The target is a polymerase beta nucleotidyltransferase domain-containing protein from unclassified Candidatus Dependentiae.

Target sequence: MHCSIKMETKMLKNIDEKTKKKIIDLISVILPEAQIYLFGSRARQDFRQSSDIDIALNTGEMIDFGIMLEIKDVLNATNIPQKIDVVDMNLISKEMRAEIEAEGILWKK

Starting nanobody, numbered sequentially rather than by an antibody scheme: EVQLQASGGGLVQAGGSLRLSCAASRSISGSRLMGWYRQAPGKQRELVASILGNGVILYPDSVKGRFAISRDNAENTVYLQMNSLKPEDTAVYYCNTILGVRSKFWGQGTQVTVSS

The predicted pose of the binder on its target:
């Protein structure tokens, strides 16, 4: 009788915790009121290591365009190698918002 | 409602240094972010230094190790120390701030020209 070795399958981390914390902390200094979601391929578990990091922000109203640009610039000035895309949930299409609400991972309430 | 005045630009030889100043018309102690951007002819404006309200400082790779941002809340002033300047650093330099819930406020730019 052969003894089988059972390997536990671990769920793939969509992003390491140090990178996640860095993103949350930086956005929260600039926009402390924002809810933060991870979305896109990383939220769907359909990503490569080089895939973009897709972030959605929700403050309940449209975020000033200049503030959105600063958040993008600050995030991409870090040592995080992936491109970080940031969208305002109050400016995207109804279809994209529904996708984020259904598939997105809430990082900060 | 905040006015920013950038100064300290000029002509310098490659390898030289300049210190830019950005004086604010009111207290910056509550700012969420103070930053420096630059724009060269024919290029998009780009970030060169940022200091966040929690004290975190960020630089893009193009200036890391050569530029240093600092703030003096008592003087309502933000500085950009630029060392080991290269001709590629030639640009108009702008400072900005995010204060409260209002959008970014920009000052007038100061020209930096680095000769080879």
């Amino acid at each position: 009788m052969h003894c089988s070795i059972k390997m536990e399958t671990k769920m793939l981390k969509n992003i390491d915790e140090k990178t996640k914390k860095k993103i949350i902390d930086l956005i929260s200094v600039i926009l402390p009121e924002a809810q933060i979601y991870l979305f896109g391929s990383r939220a769907r578990q359909d990503f490569r290591q080089s895939s973009d990091i897709d972030i959605a922000l929700n403050t309940g109203e449209m975020i000033d365009f200049g503030i959105m640009l600063e958040i993008k610039d600050v995030l991409n000035a870090t040592n995080i190698p992936q491109k970080i895309d940031v969208v305002d949930m109050n400016l995207i299409s109804k279809e994209m918002r529904a996708e984020i609400e259904a598939e997105g991972i809430l990082w900060k309430k | 409602e905040v006015q920013l005045q950038a100064s300290g630009g000029g002509l310098v030889q490659a390898g030289g240094s300049l210190r830019l100043s950005c004086a604010a018309s009111r207290s910056i102690s509550g700012s969420r972010l103070m930053g420096w951007y630059r724009q060269a002819p024919g290029k998009q404006r780009e970030l060169v230094a940022s200091i966040l309200g929690n004290g975190v400082i960020l630089y893009p790779d193009s200036v890391k190790g050569r530029f240093a941002i600092s703030r003096d809340n008592a003087e309502n002033t933000v500085y950009l120390q630029m060392n080991s300047l290269k001709p590629e650093d030639t640009a108009v330099y702008y400072c900005n701030t995010i204060l409260g819930v209002r959008s970014k406020f920009w000052g007038q730019g100061t020209q930096v020209t680095v000769s080879s």

All structures and outcomes here are computed predictions, and none has been measured in a binding experiment.

## Trial 1

L33I + L58I + N96E comes out far behind the starting design in the prediction. In CDR3, Asn96 hydrogen-bonds to the target's Glu70, whereas Glu96 puts a negative charge beside it, a plausible cost. Ile33 in CDR1 also loses the target's Ile30, and Ile58 in CDR2 trades the target's Val74 for Ala77, so no single change can be blamed.

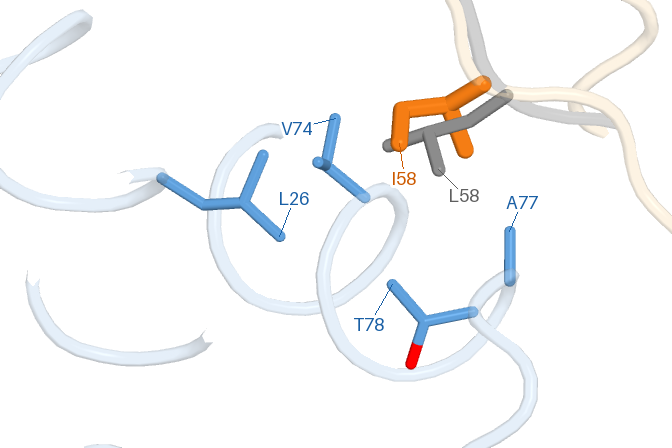
L58I near the target's Leu26, Val74, Ala77 and Thr78, with the old side chain gray, the new one orange and target residues blue. Here and below, any dashes link polar atoms that lie close in one sampled model; the text goes by what most predictions agree on, which may be fewer bonds.

## Trial 2

With R32L alone, predicted affinity is lower. Arg32 in CDR1 packs against the target's Ile30 and Pro32, hydrogen-bonds to the Ile30 backbone and forms a salt bridge with Glu33. Leucine can make neither polar interaction and here only grazes Val29 and Ile30, so the loss probably goes uncompensated.

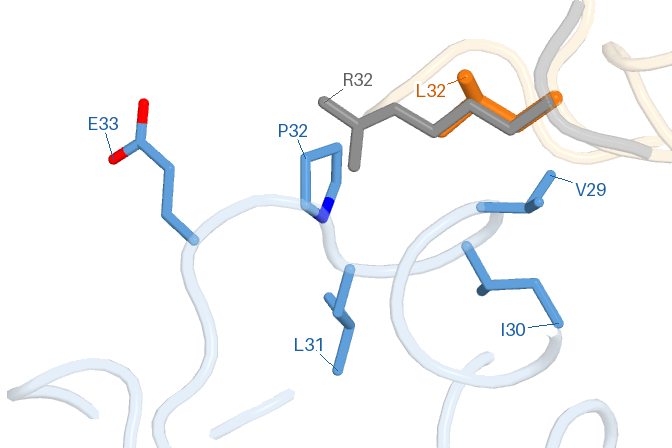
R32L beside the target's Val29 through Glu33.

## Trial 3

L33V + S50N + L52A falls far behind in the prediction. The variant has no reliable docking position, so only the old contacts offer clues. The binder's Leu33 rests on the target's Ile30 and Glu70, and Leu52 in CDR2 covers Leu26 and Val29. Shortening both plausibly strips away hydrophobic packing, though the change at the binder's lightly engaged Ser50 may contribute.

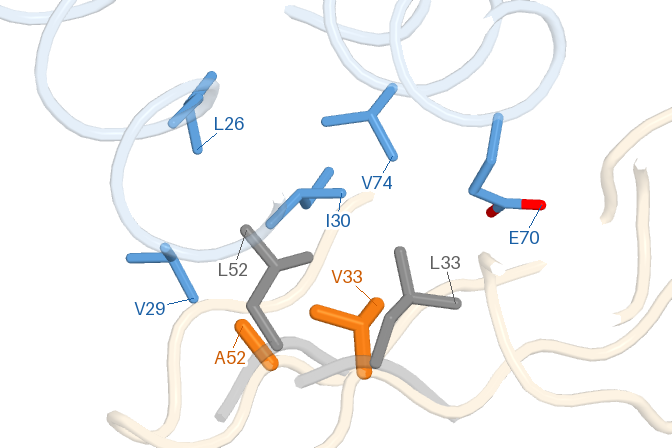
L33V and L52A laid onto the earlier design's pose, with the target's Leu26, Val29, Ile30, Glu70 and Val74.

## Trial 4

For G53Y + V56T + S103W, predicted affinity drops. Positions 53 and 56 in CDR2 only brush the target's Val29 and Leu26, before and after. In CDR3, Ser103 skims the target's Asp64 and Ile67, and Trp103 skims Ile67. The aromatic rings find no real packing, but the contacts do not explain the drop.

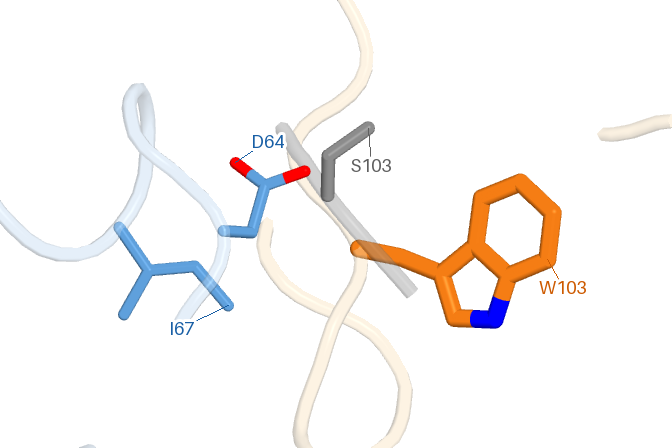
S103W near the target's Asp64 and Ile67.

## Trial 5

L58I on its own comes out ahead in the prediction and becomes the current lead. Leu58 packs against the target's Leu26 and Val74, while Ile58 sits on Ala77. Branching closer to the backbone may suit this helical surface, although the contacts show no obvious gain. The result suggests that the trouble in trial 1 came from L33I, N96E or the combination.

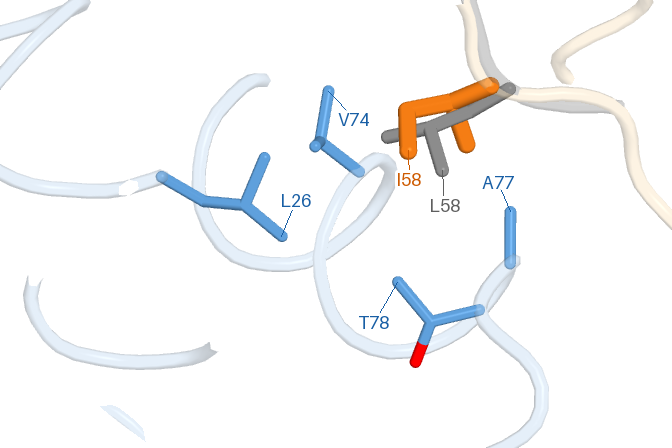
L58I with the target's Leu26, Val74, Ala77 and Thr78.

## Trial 6

R32L + S50Y + I98Y leaves predicted affinity far below the current lead's, and no dependable binding arrangement emerges. In the lead, Ile98 in CDR3 fits against the target's Ile67 and Glu70, and the binder's small Ser50 lies near Glu70 and Val74. Tyrosines might crowd that helix, on top of losing the polar contacts of the binder's Arg32.

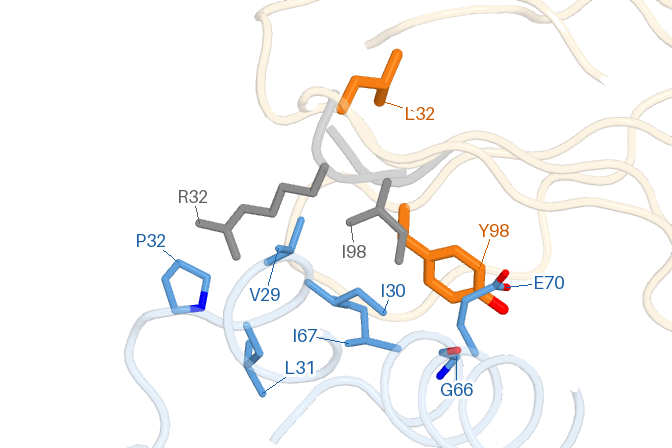
I98Y and R32L laid onto the earlier design's pose, with the target's Val29 through Pro32, Gly66, Ile67 and Glu70.

## Trial 7

G100T comes out about level in the prediction and is not kept. Neither glycine nor threonine at this CDR3 position touches the target consistently, which fits the lack of effect.

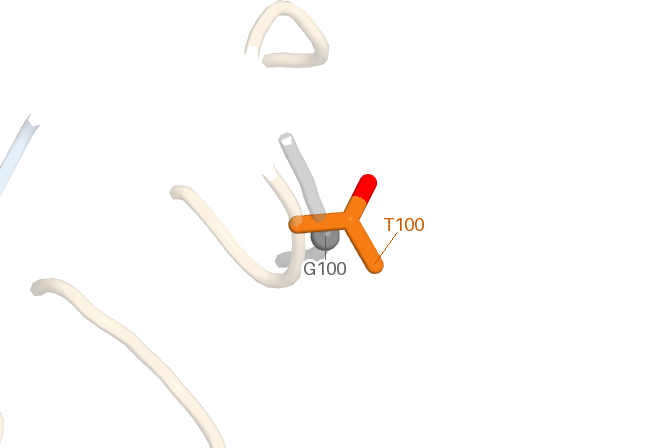
G100T, with no target residue close enough to be drawn.

## Trial 8

With R32L + V101P + K104L, predicted affinity is higher, and all three changes enter the current lead. The binder's Leu32 again gives up arginine's polar interactions, but this time packs against the target's Ile30 and Pro32. In CDR3, Lys104 had a salt bridge to the target's Glu70 and a hydrogen bond to the Gly66 backbone. Leu104 loses these, stays on Gly66 and adds packing against Ile67.

The binder's Val101 lightly touches the target's Glu33 and Ile67, while Pro101 brushes Leu31, Ile63, Asp64 and Ile67 and may stiffen CDR3. Hydrophobic packing seems able to replace the charged contacts here. Since R32L was unfavorable alone, its effect may depend on its neighbors, or the other changes may outweigh it.

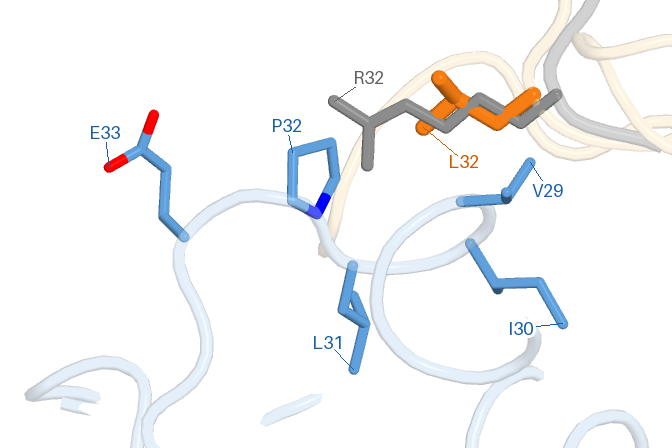
R32L next to the target's Val29, Ile30, Leu31, Pro32 and Glu33.

## Trial 9

The prediction puts L32M + L52Y + I58L far behind, without settling on a convincing complex. In the lead, the binder's Leu32 covers the target's Ile30 and Pro32, Leu52 covers Val29 and Ile30, and Ile58 meets Ala77. Tyrosine may be too bulky at 52, and I58L undoes an earlier gain, but their shares cannot be separated from that of L32M.

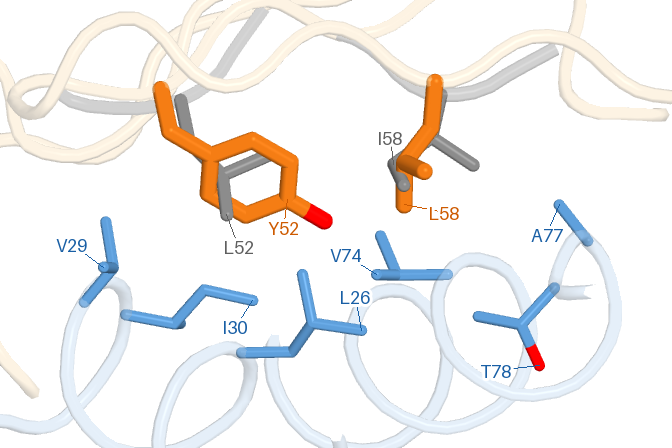
L52Y and I58L with the target's Leu26, Val29, Ile30, Val74, Ala77 and Thr78.

## Trial 10

Predicted affinity is essentially unchanged by S50D + N54S + Y59F, all in CDR2, so the current lead stays. Asp50 packs against the target's Glu70 and Val74 more than serine did, but brings like charges together, and these effects may cancel. The binder's Ser54 keeps asparagine's contact with Val29, and Phe59, like tyrosine, only skims Ala77.

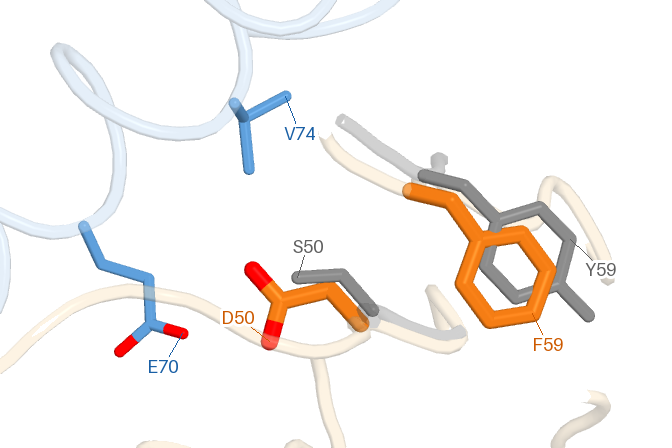
S50D and Y59F, shown with the target's Glu70 and Val74.

## Trial 11

G53L makes no real difference to predicted affinity and is left out. Leucine, like glycine, only brushes the target's Val29. An added hydrophobic side chain presumably offers little when it buries so little target surface.

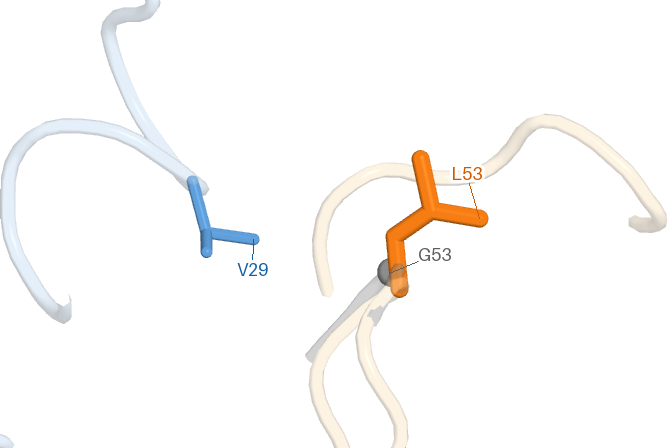
G53L beside the target's Val29.

## Trial 12

Y59L + N96S + I98L ends up far behind in the prediction. The binder's Ser96 preserves the hydrogen bond to the target's Glu70, and position 59 remains marginal near Ala77. Leu98 keeps Ile67 but loses isoleucine's packing against Glu70. That hints that shape matters at 98, though the change is not isolated. New contacts from the binder's Leu33 to Val74 and Pro60 to Ala77 do not make up the deficit.

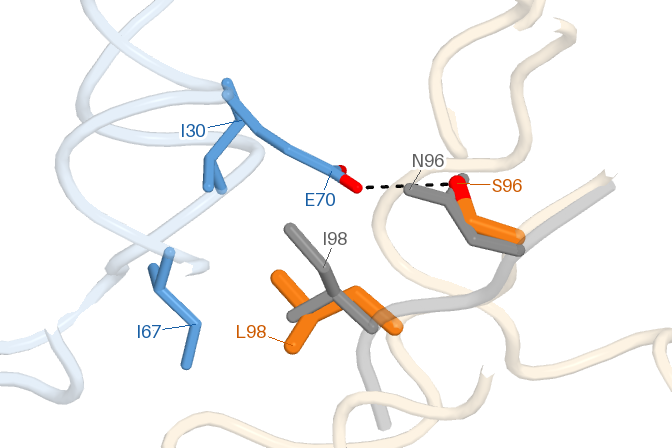
I98L and N96S with the target's Ile30, Ile67 and Glu70.

## Trial 13

G53P gives lower predicted affinity. Proline packs against the target's Val29, which glycine hardly reaches, and the binder's Ile58, Ile98 and Pro101 pick up contacts too. However, the binder's Leu32 loses the target's Ile30, and its Leu33 loses Glu70. Proline's constrained backbone may reshape CDR2 and shift the nanobody at the expense of CDR1.

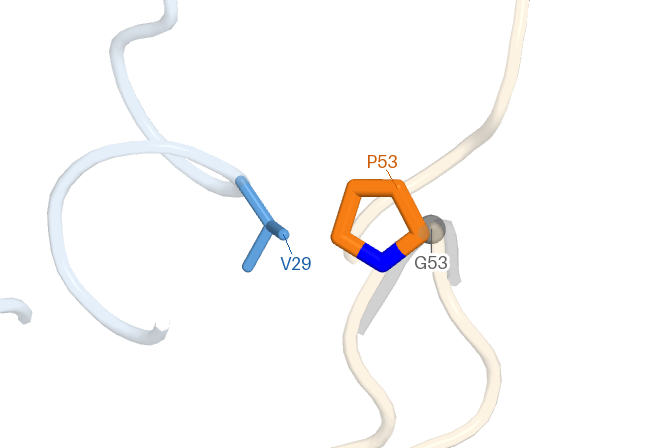
G53P next to the target's Val29.

## Trial 14

With N54I + I58A + I98V, predicted affinity is far lower. The binder's Ile54 and Ala58 keep their predecessors' partners, the target's Val29 and Ala77. The shorter Val98 retains Ile67 but loses Glu70, echoing Leu98, and the binder's Leu33 comes off Ile30. These losses may outweigh new packing of the binder's Val56 on Leu26 and a backbone hydrogen bond from its Tyr59 to Ala77.

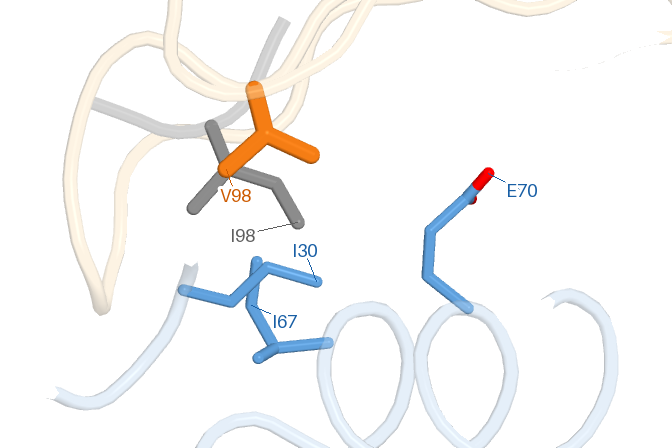
I98V with the target's Ile30, Ile67 and Glu70.

## Trial 15

G100T + R102K comes out ahead in the prediction, and the pair joins the current lead. In CDR3, Lys102 keeps arginine's salt bridge to the target's Glu61 while giving up the packing against it. Thr100, like glycine in this background, only grazes Ile67, but the binder's Ile98 now reaches the target's Ile30. A subtle adjustment of the loop may be responsible. G100T was neutral in an earlier lead, which points toward R102K without proving it.

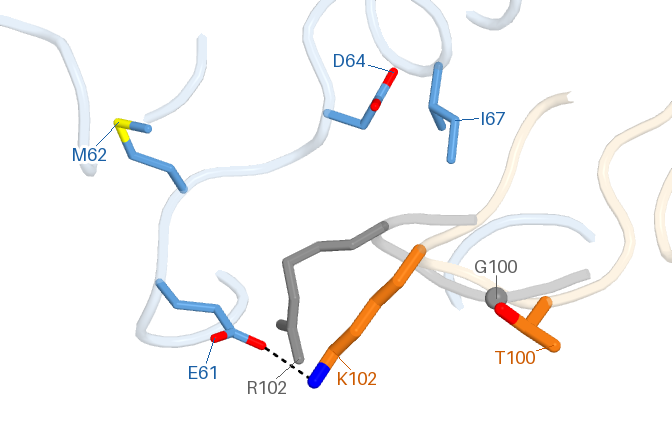
R102K and G100T near the target's Glu61, Met62, Asp64 and Ile67.

## Trial 16

I58F + K102Y lands far behind in the prediction. The binder's Phe58 leaves the target's Ala77 for Leu26, Val74 and Thr78. Its Tyr102 lies against the target's Leu31, Pro32 and Thr59, abandoning the Glu61 salt bridge. Meanwhile, the binder's Leu47 loses Val74 and its Ile98 loses Ile30. The rings find plenty to touch, but probably at the cost of the charge pair and the surrounding fit.

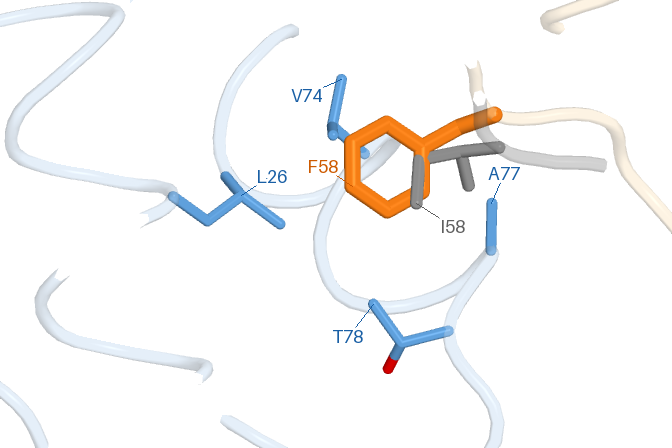
I58F with the target's Leu26, Val74, Ala77 and Thr78.

## Trial 17

Predicted affinity is lower for G53S + I98V + P101K. The binder's Ser53 stays marginal at the target's Val29. Val98 holds Ile67 but loses Ile30 and Glu70. The binder's Pro101, which in this lead packs against the target's Pro32, gives way to a lysine that only skims the area and forms no salt bridge with nearby Glu33. Thinner CDR3 packing is a likely cause, though the binder's Leu52 also loses Leu26.

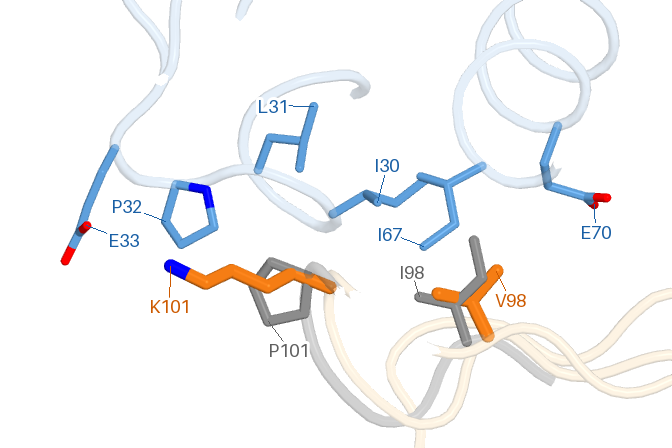
I98V and P101K with the target's Ile30 through Glu33, Ile67 and Glu70.

## What this target wants

The best design is the lead from trial 15, carrying R32L + L58I + G100T + V101P + R102K + K104L. It comes out far ahead of the start in the prediction, with a confidently modelled interface.

Final sequence: EVQLQASGGGLVQAGGSLRLSCAASRSISGSLLMGWYRQAPGKQRELVASILGNGVIIYPDSVKGRFAISRDNAENTVYLQMNSLKPEDTAVYYCNTILTPKSLFWGQGTQVTVSS

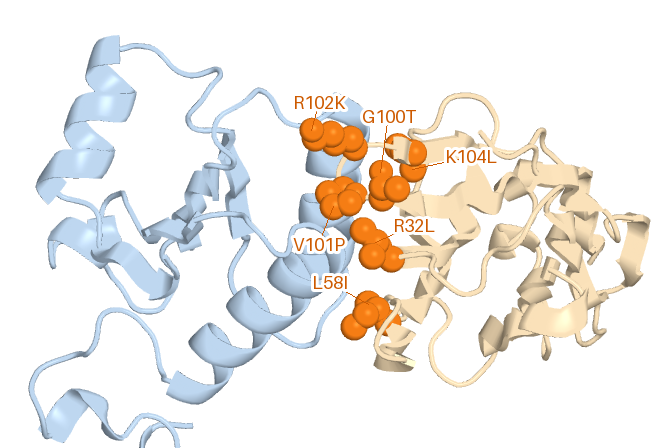
The whole final complex, with the target pale blue, the binder pale orange and side chains that differ from the start as orange spheres.

The predictions favor medium-sized aliphatic side chains against the target's helices. The binder's Leu32, Leu33 and Ile98 converge on the target's Ile30, Leu52 covers Leu26 and Val29, and Ile58 meets Ala77. The binder's Ile98 also spans Ile67 and Glu70, Leu104 rests on Gly66, and Pro101 meets the Pro32 loop. Shape appears to matter: isoleucine is preferred over leucine at 58, and every variant replacing Ile98 falls behind, though always alongside other changes. Leucine at 32 is supported only together with Pro101 and Leu104.

For the target's acidic residues, the favored design supplies hydrogen-bond donors and a positive charge. Framework Tyr37 bonds to the target's Glu70 and Asp73, Asn96 bonds to Glu70, and Lys102 pairs with Glu61. Tyr37 and framework Leu47, which packs against Asp73 and Val74, were never varied, so their importance rests on contacts alone.

The predictions argue against proline at binder position 53 and, less directly, against shrinking Leu33 and Leu52, putting glutamate at 96, or placing aromatic rings at 50, 52, 58, 98 or 102. Conservative changes at 54 and 59 appear tolerated. Extra contacts are not enough in themselves, and the favored designs are those that preserve the packing around the target's Ile30 and Glu70.